# V-type ATPase subunit F (Microsporidia): the nanobody interface

The starting nanobody covered a patch of the target where a helix carries two neighboring glutamates and a valine. Around that helix lie loops offering asparagine, proline, arginine and tryptophan, along with the chain's first few residues. The patch is therefore mixed: acidic in the middle, greasy in places, and basic along one edge. The target is subunit F of the V-type ATPase, a proton pump driven by ATP.

Both the structures and the binding effects on this page were inferred by computation, not observed. Residues are counted sequentially along each chain, not by an antibody numbering scheme.

Target sequence: MKERTLVGLIADEGMVKGFQMTGLVFDKKNPNFHMVTPTTSDEQLEQLFEELVVRPDIAIVFVGDFVAERIKTSMGRWRALVPTVLAIPTKTGCH

Starting nanobody sequence: DVQLVESGGGLVQPGGSLRLSCAASGDVFRILAMGWYRQAPGKQRELVATITRRGYAYYADSVKGRFTISRDNAKNTVYLQMNSLRPEDTAVYYCNAKATGSGRGIVDYWGQGTLVTVSS

Computed backbone of the complex, before any changes:
């Protein structure tokens, strides 16, 4: 792996489908885009986040705002420059 | 804390094989990924291979098809099978563990390094 070229995503259906329409690379064998719902447990959300941030092929991880709130401890602990972790607004979130 | 103990380095002919091992101990429940980096004299340390908690492996392009990383979760040990070795693979190989830290995101732990020499 020479460089970080992928985008990671944990968000609701609308956001995931929106990102897929941009033509960003999607890895079917080791998915970099994760569609989640309000019923997805905090533990599952945490595990998805942890898997993405340790990947050497990911440059940026986008986290839907409703997800970011539920895993805010893990996101608050993330201090590395790469991958960059950003919360983004979604229809599922309150804003 | 996490401790990493490496073994398996040595001198080998071009085209030969070596298997590196790295056993983790201590707070192993914090480990999210383990892997191997290498550093040749005068060069920057570079990623060779990494394997995540779920078992997904990632390789540097220079070693794809020749090296295989694997993990024994019960023993908290990772292995690097190195086949078809070349003089360019000569380096000190370091085991790495990426783990959750106390309020500081991901913490890197490193082993002592094991020398691999591929003599032409």
């Amino acid at each position: 792996m020479k460089e970080r070229t992928l985008v990671g995503l944990i968000a609701d259906e609308g956001m995931v489908k929106g990102f897929q329409m941009t033509g960003l690379v999607f890895d079917k064998k080791n998915p970099n885009f994760h569609m989640v719902t309000p019923t997805t447990s905090d533990e599952q959300l945490e595990q998805l986040f942890e898997e993405l941030v340790v990947r050497p092929d990911i440059a940026i991880v986008f986290v839907g705002d409703f997800v970011a709130e539920r895993i805010k401890t893990s996101m608050g602990r993330w201090r590395a420059l790469v991958p960059t972790v950003l919360a983004i607004p979604t229809k599922t979130g309150c804003h | 804390d996490v401790q990493l103990v490496e073994s398996g380095g040595g001198l080998v002919q071009p085209g030969g094989s070596l298997r590196l091992s790295c056993a983790a101990s201590g707070d192993v429940f914090r480990i999210l990924a383990m892997g191997w980096y290498r550093q040749a004299p005068g060069k920057q340390r570079e990623l060779v291979a990494t394997i995540t908690r779920r078992g997904y492996a990632y390789y540097a392009d220079s070693v794809k098809g020749r090296f295989t990383i694997s993990r024994d979760n019960a023993k908290n040990t990772v292995y690097l099978q190195m086949n078809s070795l070349r003089p360019e693979d000569t380096a000190v190989y370091y085991c790495n563990a990426k783990a959750t830290g106390s309020g500081r995101g991901i913490v890197d732990y490193w082993g002592q390094g094991t020398l691999v020499t591929v003599s032409s």

In the starting model, CDR1 placed Leu32 and Ala33 against the target's Val54, and Leu32 also touched Glu50. CDR2 did most of the polar work: binder Arg53 formed a salt bridge with target Glu50, and binder Thr52 hydrogen-bonded to target Glu51. Binder Tyr58 lay over the target's Arg55, Pro56 and Asp57. From CDR3, binder Ile106 packed against target Trp78. Each mutant below is compared with the parent, meaning the best design up to that point.

## The end of CDR2 and the tip of CDR3

The mutant p.Tyr59Asp + p.Gly101Asn altered one residue in each of these loops. The predicted effect was neutral, and the parent was kept. Binder Tyr59 had shared a backbone-to-backbone hydrogen bond with target Met1, which was missing from the model with Asp59. Residue 101 had no steady contact before or after. The lost bond may simply have contributed little at this edge.

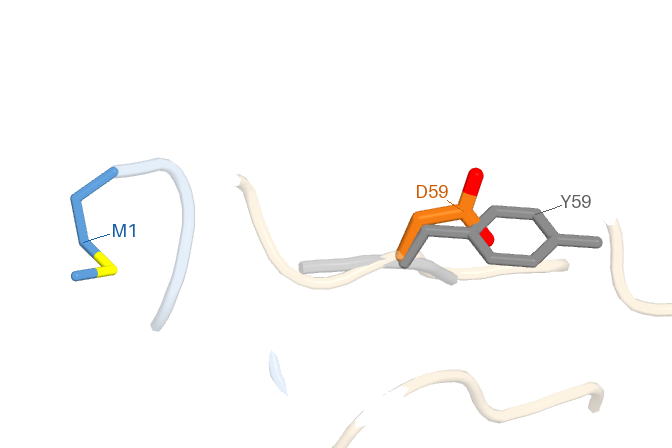
Close-up of p.Tyr59Asp, with the old side chain in gray, the new one in orange and target Met1 in blue. Throughout, dashed lines are the polar contacts of just the one model drawn; the text counts only contacts that most of the models share.

The mutant p.Ser102Ala removed a hydroxyl from CDR3. Its predicted effect was also neutral, so the parent did not change. Neither side chain made a steady contact with the target, which probably explains why so small a trim went unnoticed.

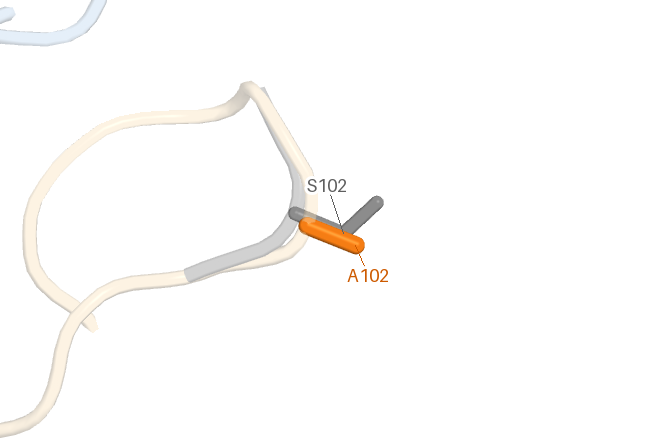
Close-up of p.Ser102Ala, where no target residue is close enough to be drawn.

## Position 58 and the Asn30 and Pro56 loops

The mutant p.Tyr58Phe + p.Gly103Gln combined the loss of a CDR2 hydroxyl with a longer CDR3 side chain. The predicted effect was positive, and this mutant became the parent. Binder Tyr58 had hydrogen-bonded to target Asn30 and Arg55. Phe58 gave up both bonds but still packed on Arg55, Pro56 and Asp57, and now on Asn30 too. Gln103 made only a glancing contact, with target Arg79. One plausible reading is that burying the tyrosine hydroxyl cost more than its bonds returned, although the two mutations were not separated.

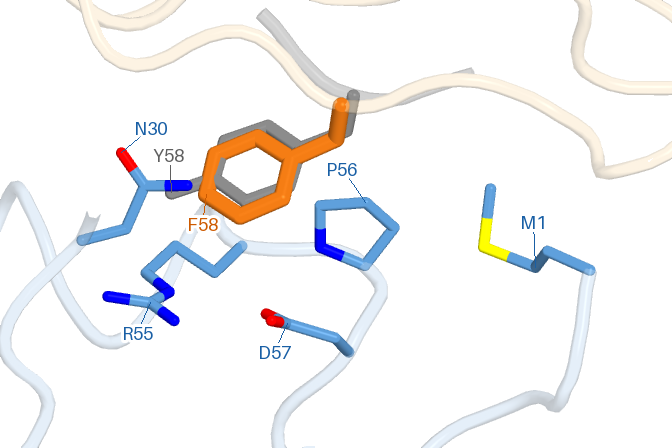
Close-up of p.Tyr58Phe beside target Met1, Asn30, Arg55, Pro56 and Asp57.

The mutant p.Ala33Tyr + p.Phe58Glu put a bulky aromatic in CDR1 and an acid in CDR2. The predicted effect was strongly negative, and the parent stayed. The model could not place this binder reliably, so no new contacts can be read. In the parent, Ala33 packed on target Val54 and Phe58 covered the Asn30 and Pro56 loops. A charged glutamate is a poor substitute for a packed phenyl ring, but the tyrosine may have done equal harm.

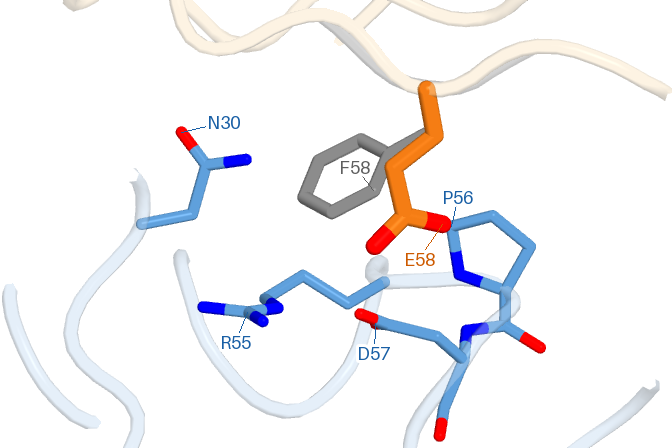
Close-up of p.Phe58Glu, laid onto the earlier design's pose, with target Asn30, Arg55, Pro56 and Asp57.

## CDR1 and CDR2 around the glutamate pair

The mutant p.Leu32Arg + p.Gly101Gln brought a positive charge into CDR1 and a longer side chain into CDR3. The predicted effect was neutral, leaving the parent in place. Leu32 had packed on target Glu50 and Val54. Arg32 formed a salt bridge with Glu50 instead, while binder Arg53 lost its own bridge to that same glutamate. Perhaps one arginine merely stood in for the other. Gln101 had no steady contact.

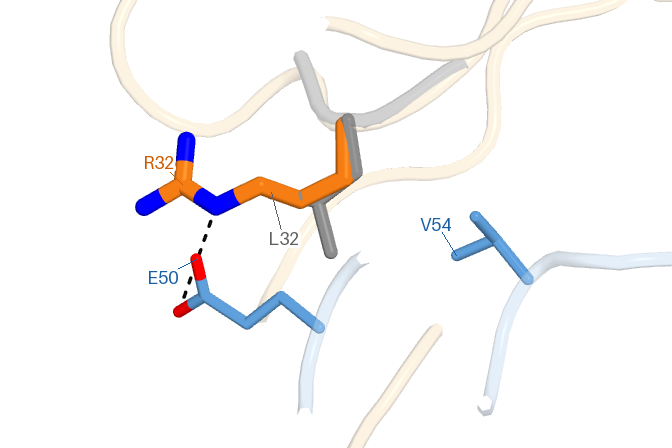
Close-up of p.Leu32Arg beside target Glu50 and Val54.

The mutant p.Arg53Asn + p.Tyr56Ile changed two CDR2 residues. The predicted effect was negative, and the mutant was not carried forward. In the parent, Arg53 paired with target Glu50 and its backbone hydrogen-bonded to Glu51; Asn53 kept neither. Ile56 still packed on target Asn30 but no longer on Pro31. The loss of positive charge facing the glutamates is a likely contributor, though the share of each mutation is unknown.

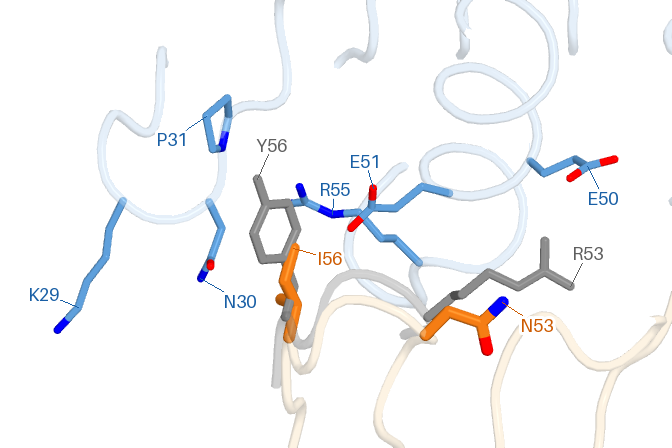
Close-up of p.Arg53Asn and p.Tyr56Ile beside target Lys29, Asn30, Pro31, Glu50, Glu51 and Arg55.

The mutant p.Arg53Ile + p.Arg104Trp replaced two arginines, one in CDR2 and one in CDR3. Again the predicted effect was negative, and the parent stood. Ile53 only grazed target Glu51, and the salt bridge with Glu50 was gone. Trp104 did gain packing on target Arg79. An uncharged isoleucine cannot pair with an acid, which may be why the extra packing was not enough.

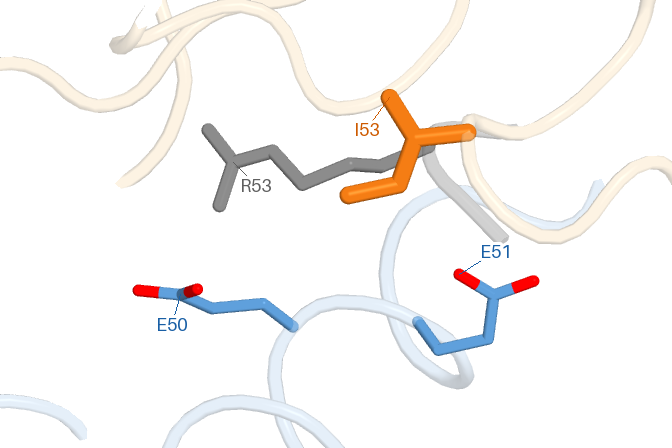
Close-up of p.Arg53Ile beside target Glu50 and Glu51.

The mutant p.Thr52Arg + p.Arg54Met moved a positive charge within CDR2. Its predicted effect was negative, so the parent remained. Arg52 formed a salt bridge with target Glu51 and a hydrogen bond to Asn30, but it also sat close to target Arg55, which carries the same charge. Met54 lost the backbone hydrogen bond to Glu51, and binder Arg53 lost its bridge to Glu50. Repulsion from Arg55 may have offset part of what Arg52 gained.

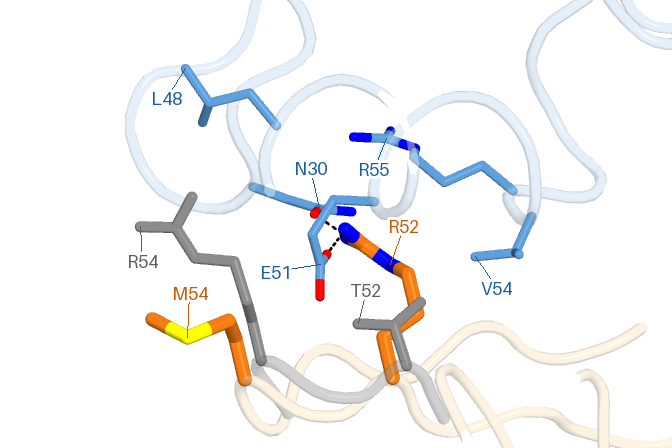
Close-up of p.Thr52Arg and p.Arg54Met beside target Asn30, Leu48, Glu51, Val54 and Arg55.

The mutant p.Leu32Glu placed an acid in CDR1. The predicted effect was strongly negative, and the parent was retained. No reliable placement emerged from the model. Since this was a single mutation, the loss can be assigned to position 32, where the parent's leucine sat against target Glu50 and Val54. Like charges repel, and a second acid beside Glu50 is the probable problem.

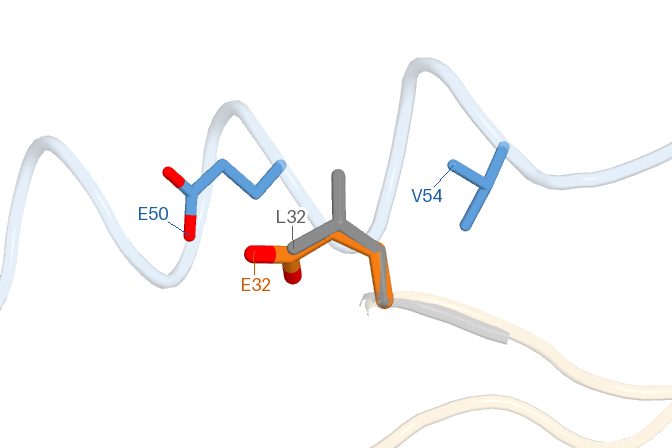
Close-up of p.Leu32Glu, laid onto the earlier design's pose, with target Glu50 and Val54.

The mutant p.Arg53Ser + p.Phe58Tyr shortened one CDR2 side chain and restored a hydroxyl on another. The predicted effect was negative; the parent held. Ser53 had no steady contact, so the pairing with target Glu50 disappeared. Tyr58 regained its hydrogen bonds to target Asn30 and Arg55. Those bonds did not make up for the rest, and the missing charge at position 53 is again a reasonable suspect.

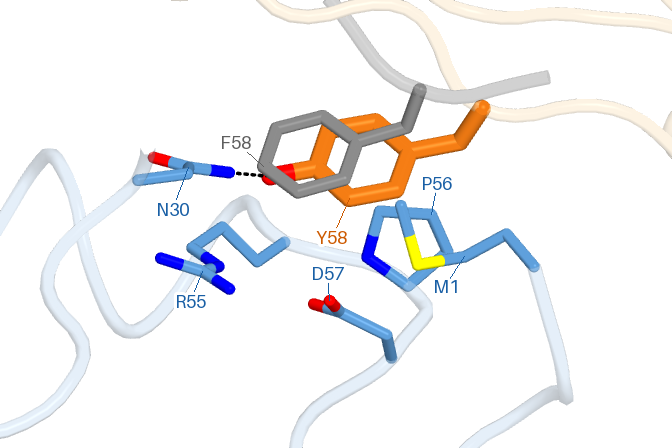
Close-up of p.Phe58Tyr beside target Met1, Asn30, Arg55, Pro56 and Asp57.

The mutant p.Leu32Val shortened the CDR1 side chain by one carbon. The predicted effect was neutral, and the parent did not change. Val32 still packed on target Glu50 and Val54, as Leu32 had. Both residues are compact and nonpolar, which probably makes them interchangeable here.

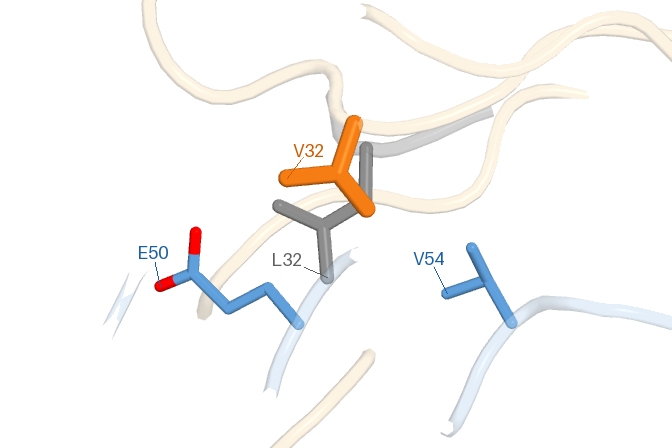
Close-up of p.Leu32Val beside target Glu50 and Val54.

The mutant p.Leu32Tyr + p.Thr50Phe introduced two aromatic rings, one in CDR1 and one in CDR2. The predicted effect was strongly negative, and the parent was kept. The binder's position could not be modelled with confidence. In the parent, Leu32 met Glu50 and Val54, while Thr50 packed on target Pro56. Extra bulk at either place could have disturbed the fit, and this pair cannot say which mattered.

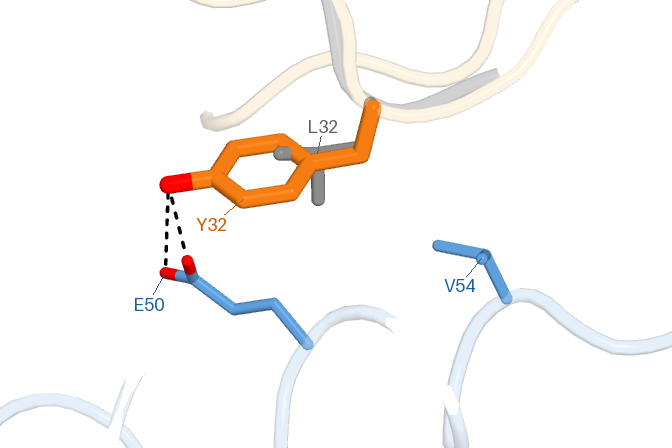
Close-up of p.Leu32Tyr, from the mutant that also carried p.Thr50Phe, beside target Glu50 and Val54.

The mutant p.Thr52Ala + p.Arg54Ala trimmed two CDR2 side chains. A strongly negative predicted effect followed, and the parent stayed. Ala52 lost the hydrogen bond that Thr52 had made to target Glu51. Ala54 barely reached Glu51 and lost its backbone bond there, as did binder Arg53. Alanine has no polar group to replace the threonine hydroxyl, which may account for part of the damage.

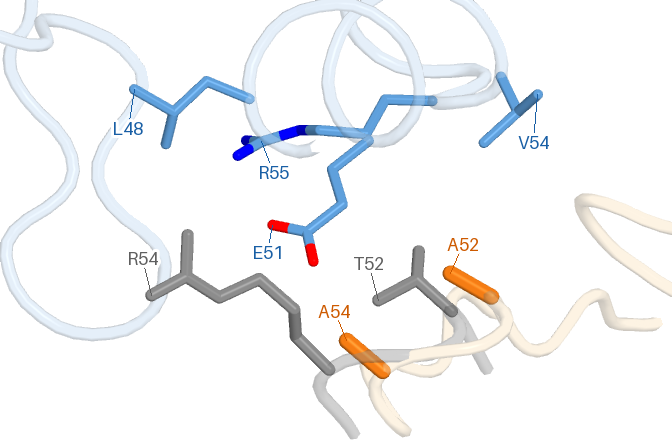
Close-up of p.Thr52Ala and p.Arg54Ala beside target Leu48, Glu51, Val54 and Arg55.

## CDR3 and the small CDR1 position

The mutant p.Thr100Met placed a longer, nonpolar side chain in CDR3. The predicted effect was positive, and the mutant became the parent. As a single mutation, it earns the credit alone. Its contacts explain little: Met100 grazed target Glu50 just as Thr100 had, while binder Lys98 gained packing on target Val54. The larger nonpolar surface may have helped, but the model does not show how.

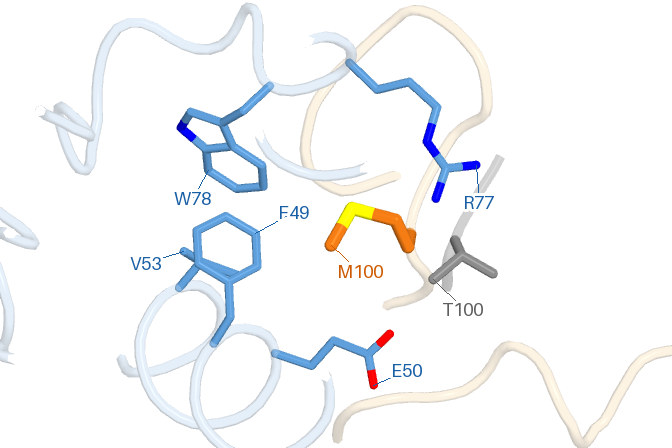
Close-up of p.Thr100Met beside target Phe49, Glu50, Val53, Arg77 and Trp78.

The mutant p.Ala33Trp + p.Arg104Trp added a tryptophan to both CDR1 and CDR3. The predicted effect was strongly negative, with no change of parent. The model offered no trustworthy placement. Ala33 had packed on target Val54, whereas Arg104 had barely reached target Arg77. Tryptophan is far larger than alanine, so crowding at position 33 is plausible but was not isolated.

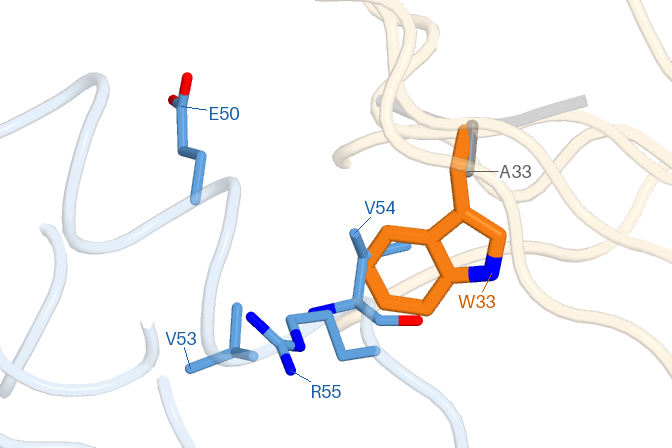
Close-up of p.Ala33Trp, laid onto the earlier design's pose, with target Glu50, Val53, Val54 and Arg55.

## CDR1, the middle of CDR2 and the CDR3 tip

The mutant p.Leu32Tyr tested the CDR1 aromatic by itself. Its predicted effect was strongly negative, and the parent remained. Once more the binder could not be placed with confidence. Tyrosine alone was therefore enough to undo the predicted interface. Its rigid ring may not fit where leucine and valine did; the arginine tolerated earlier is long but flexible, and it can pair with Glu50.

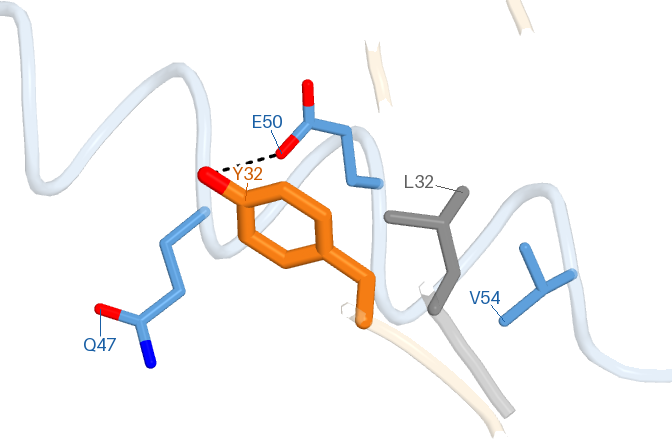
Close-up of p.Leu32Tyr as a single mutation, beside target Gln47, Glu50 and Val54.

The mutant p.Tyr56Trp + p.Phe58Tyr altered two aromatic residues in CDR2. The predicted effect was strongly negative, so the parent was unchanged. Trp56 kept its packing on target Asn30 and Pro31 and added His34. Tyr58 gained a hydrogen bond to target Arg55 but lost its packing on Asn30. These contacts do not explain so large a drop, though the returned hydroxyl at position 58 may have played a part.

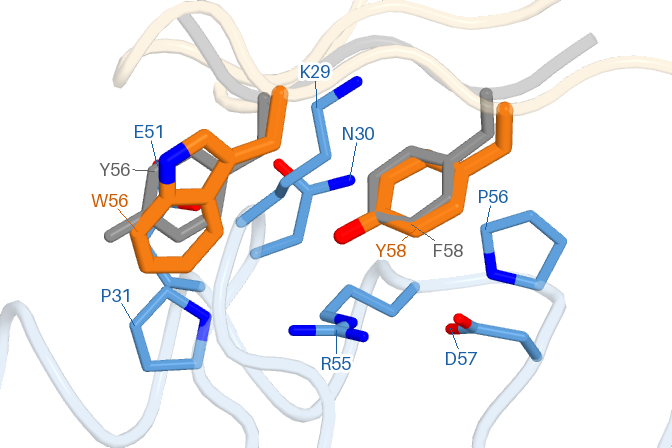
Close-up of p.Tyr56Trp and p.Phe58Tyr beside target Lys29, Asn30, Pro31, Glu51, Arg55, Pro56 and Asp57.

The mutant p.Arg54Ala + p.Tyr56Asn made two CDR2 side chains smaller. The predicted effect was positive, and this became the parent. Ala54 kept both the packing on target Glu51 and the backbone hydrogen bond to it. Asn56 gave up packing on target Asn30 and Pro31 but hydrogen-bonded to Glu51. A compact polar side chain near an acid is a sensible match, yet the gain belongs to the pair.

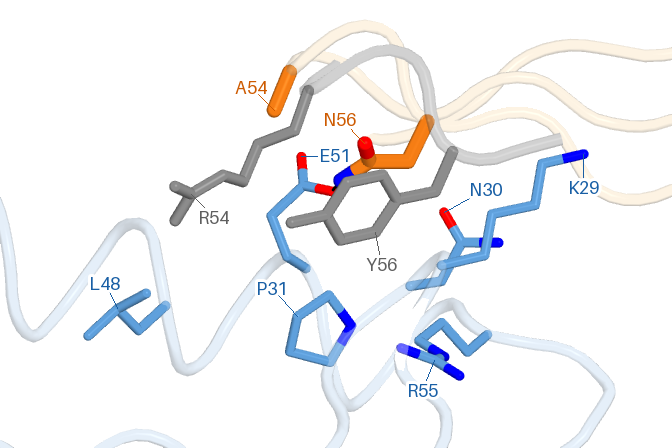
Close-up of p.Arg54Ala and p.Tyr56Asn beside target Lys29, Asn30, Pro31, Leu48, Glu51 and Arg55.

The mutant p.Ala57Ile + p.Gln103Gly enlarged a CDR2 residue and removed a CDR3 side chain. The predicted effect was neutral, and the parent was kept. Ile57 brushed target Asn30 no more firmly than Ala57 had. Residue 103 made only a glancing contact either way, with Arg77 before and Arg79 after. Such weak contacts probably left little to lose.

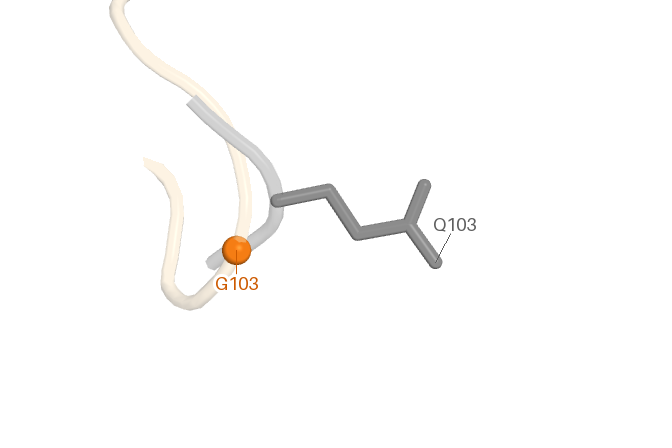
Close-up of p.Gln103Gly, where no target residue is close enough to be drawn.

## The best design and what this target wants

The best design carried p.Arg54Ala, p.Tyr56Asn, p.Tyr58Phe, p.Thr100Met and p.Gly103Gln. Relative to the starting nanobody, the predicted effect was strongly positive, and its modelled interface was confident.

Best nanobody sequence: DVQLVESGGGLVQPGGSLRLSCAASGDVFRILAMGWYRQAPGKQRELVATITRAGNAFYADSVKGRFTISRDNAKNTVYLQMNSLRPEDTAVYYCNAKAMGSQRGIVDYWGQGTLVTVSS

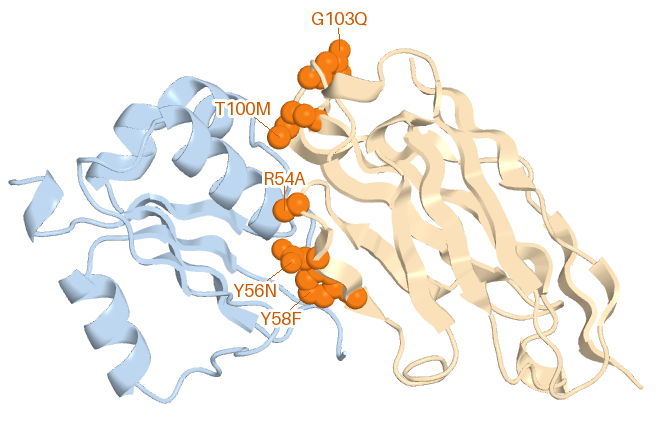
The whole final complex, with the target in pale blue, the binder in pale orange and the side chains that differ from the start as orange spheres.

At the helix, the predictions favor a compact nonpolar side chain at binder position 32, against target Glu50 and Val54. Leucine and valine were equivalent there, and arginine was tolerated alongside a second mutation. Glutamate and tyrosine were each strongly unfavorable on their own. Alanine at position 33 looks worth keeping, since both large aromatics tried there failed, though always with a partner mutation.

The glutamate pair appears to want a positive charge at binder position 53. Asparagine, isoleucine and serine all lost the salt bridge with Glu50, and all three mutants were worse, but each carried another mutation. Thr52 is best left alone for a similar reason, with the same doubt. Alanine at position 54 depended on its company: it was part of a strongly negative pair with Ala52 and a positive pair with Asn56. At position 56, asparagine is favored as part of that latter pair.

Over target Asn30 and the Arg55 to Asp57 loop, the predictions favor phenylalanine at binder position 58. Both returns to tyrosine came in worse mutants despite added hydrogen bonds, so counting such bonds is a poor guide here. In CDR3, methionine at position 100 is the clearest single gain, and in the final model it packed on target Trp78. Positions 57, 59, 101, 102 and 103 seem forgiving and offer room for change. The main things to avoid are acid beside Glu50, aromatic bulk in CDR1, and the loss of Arg53's charge without another to replace it.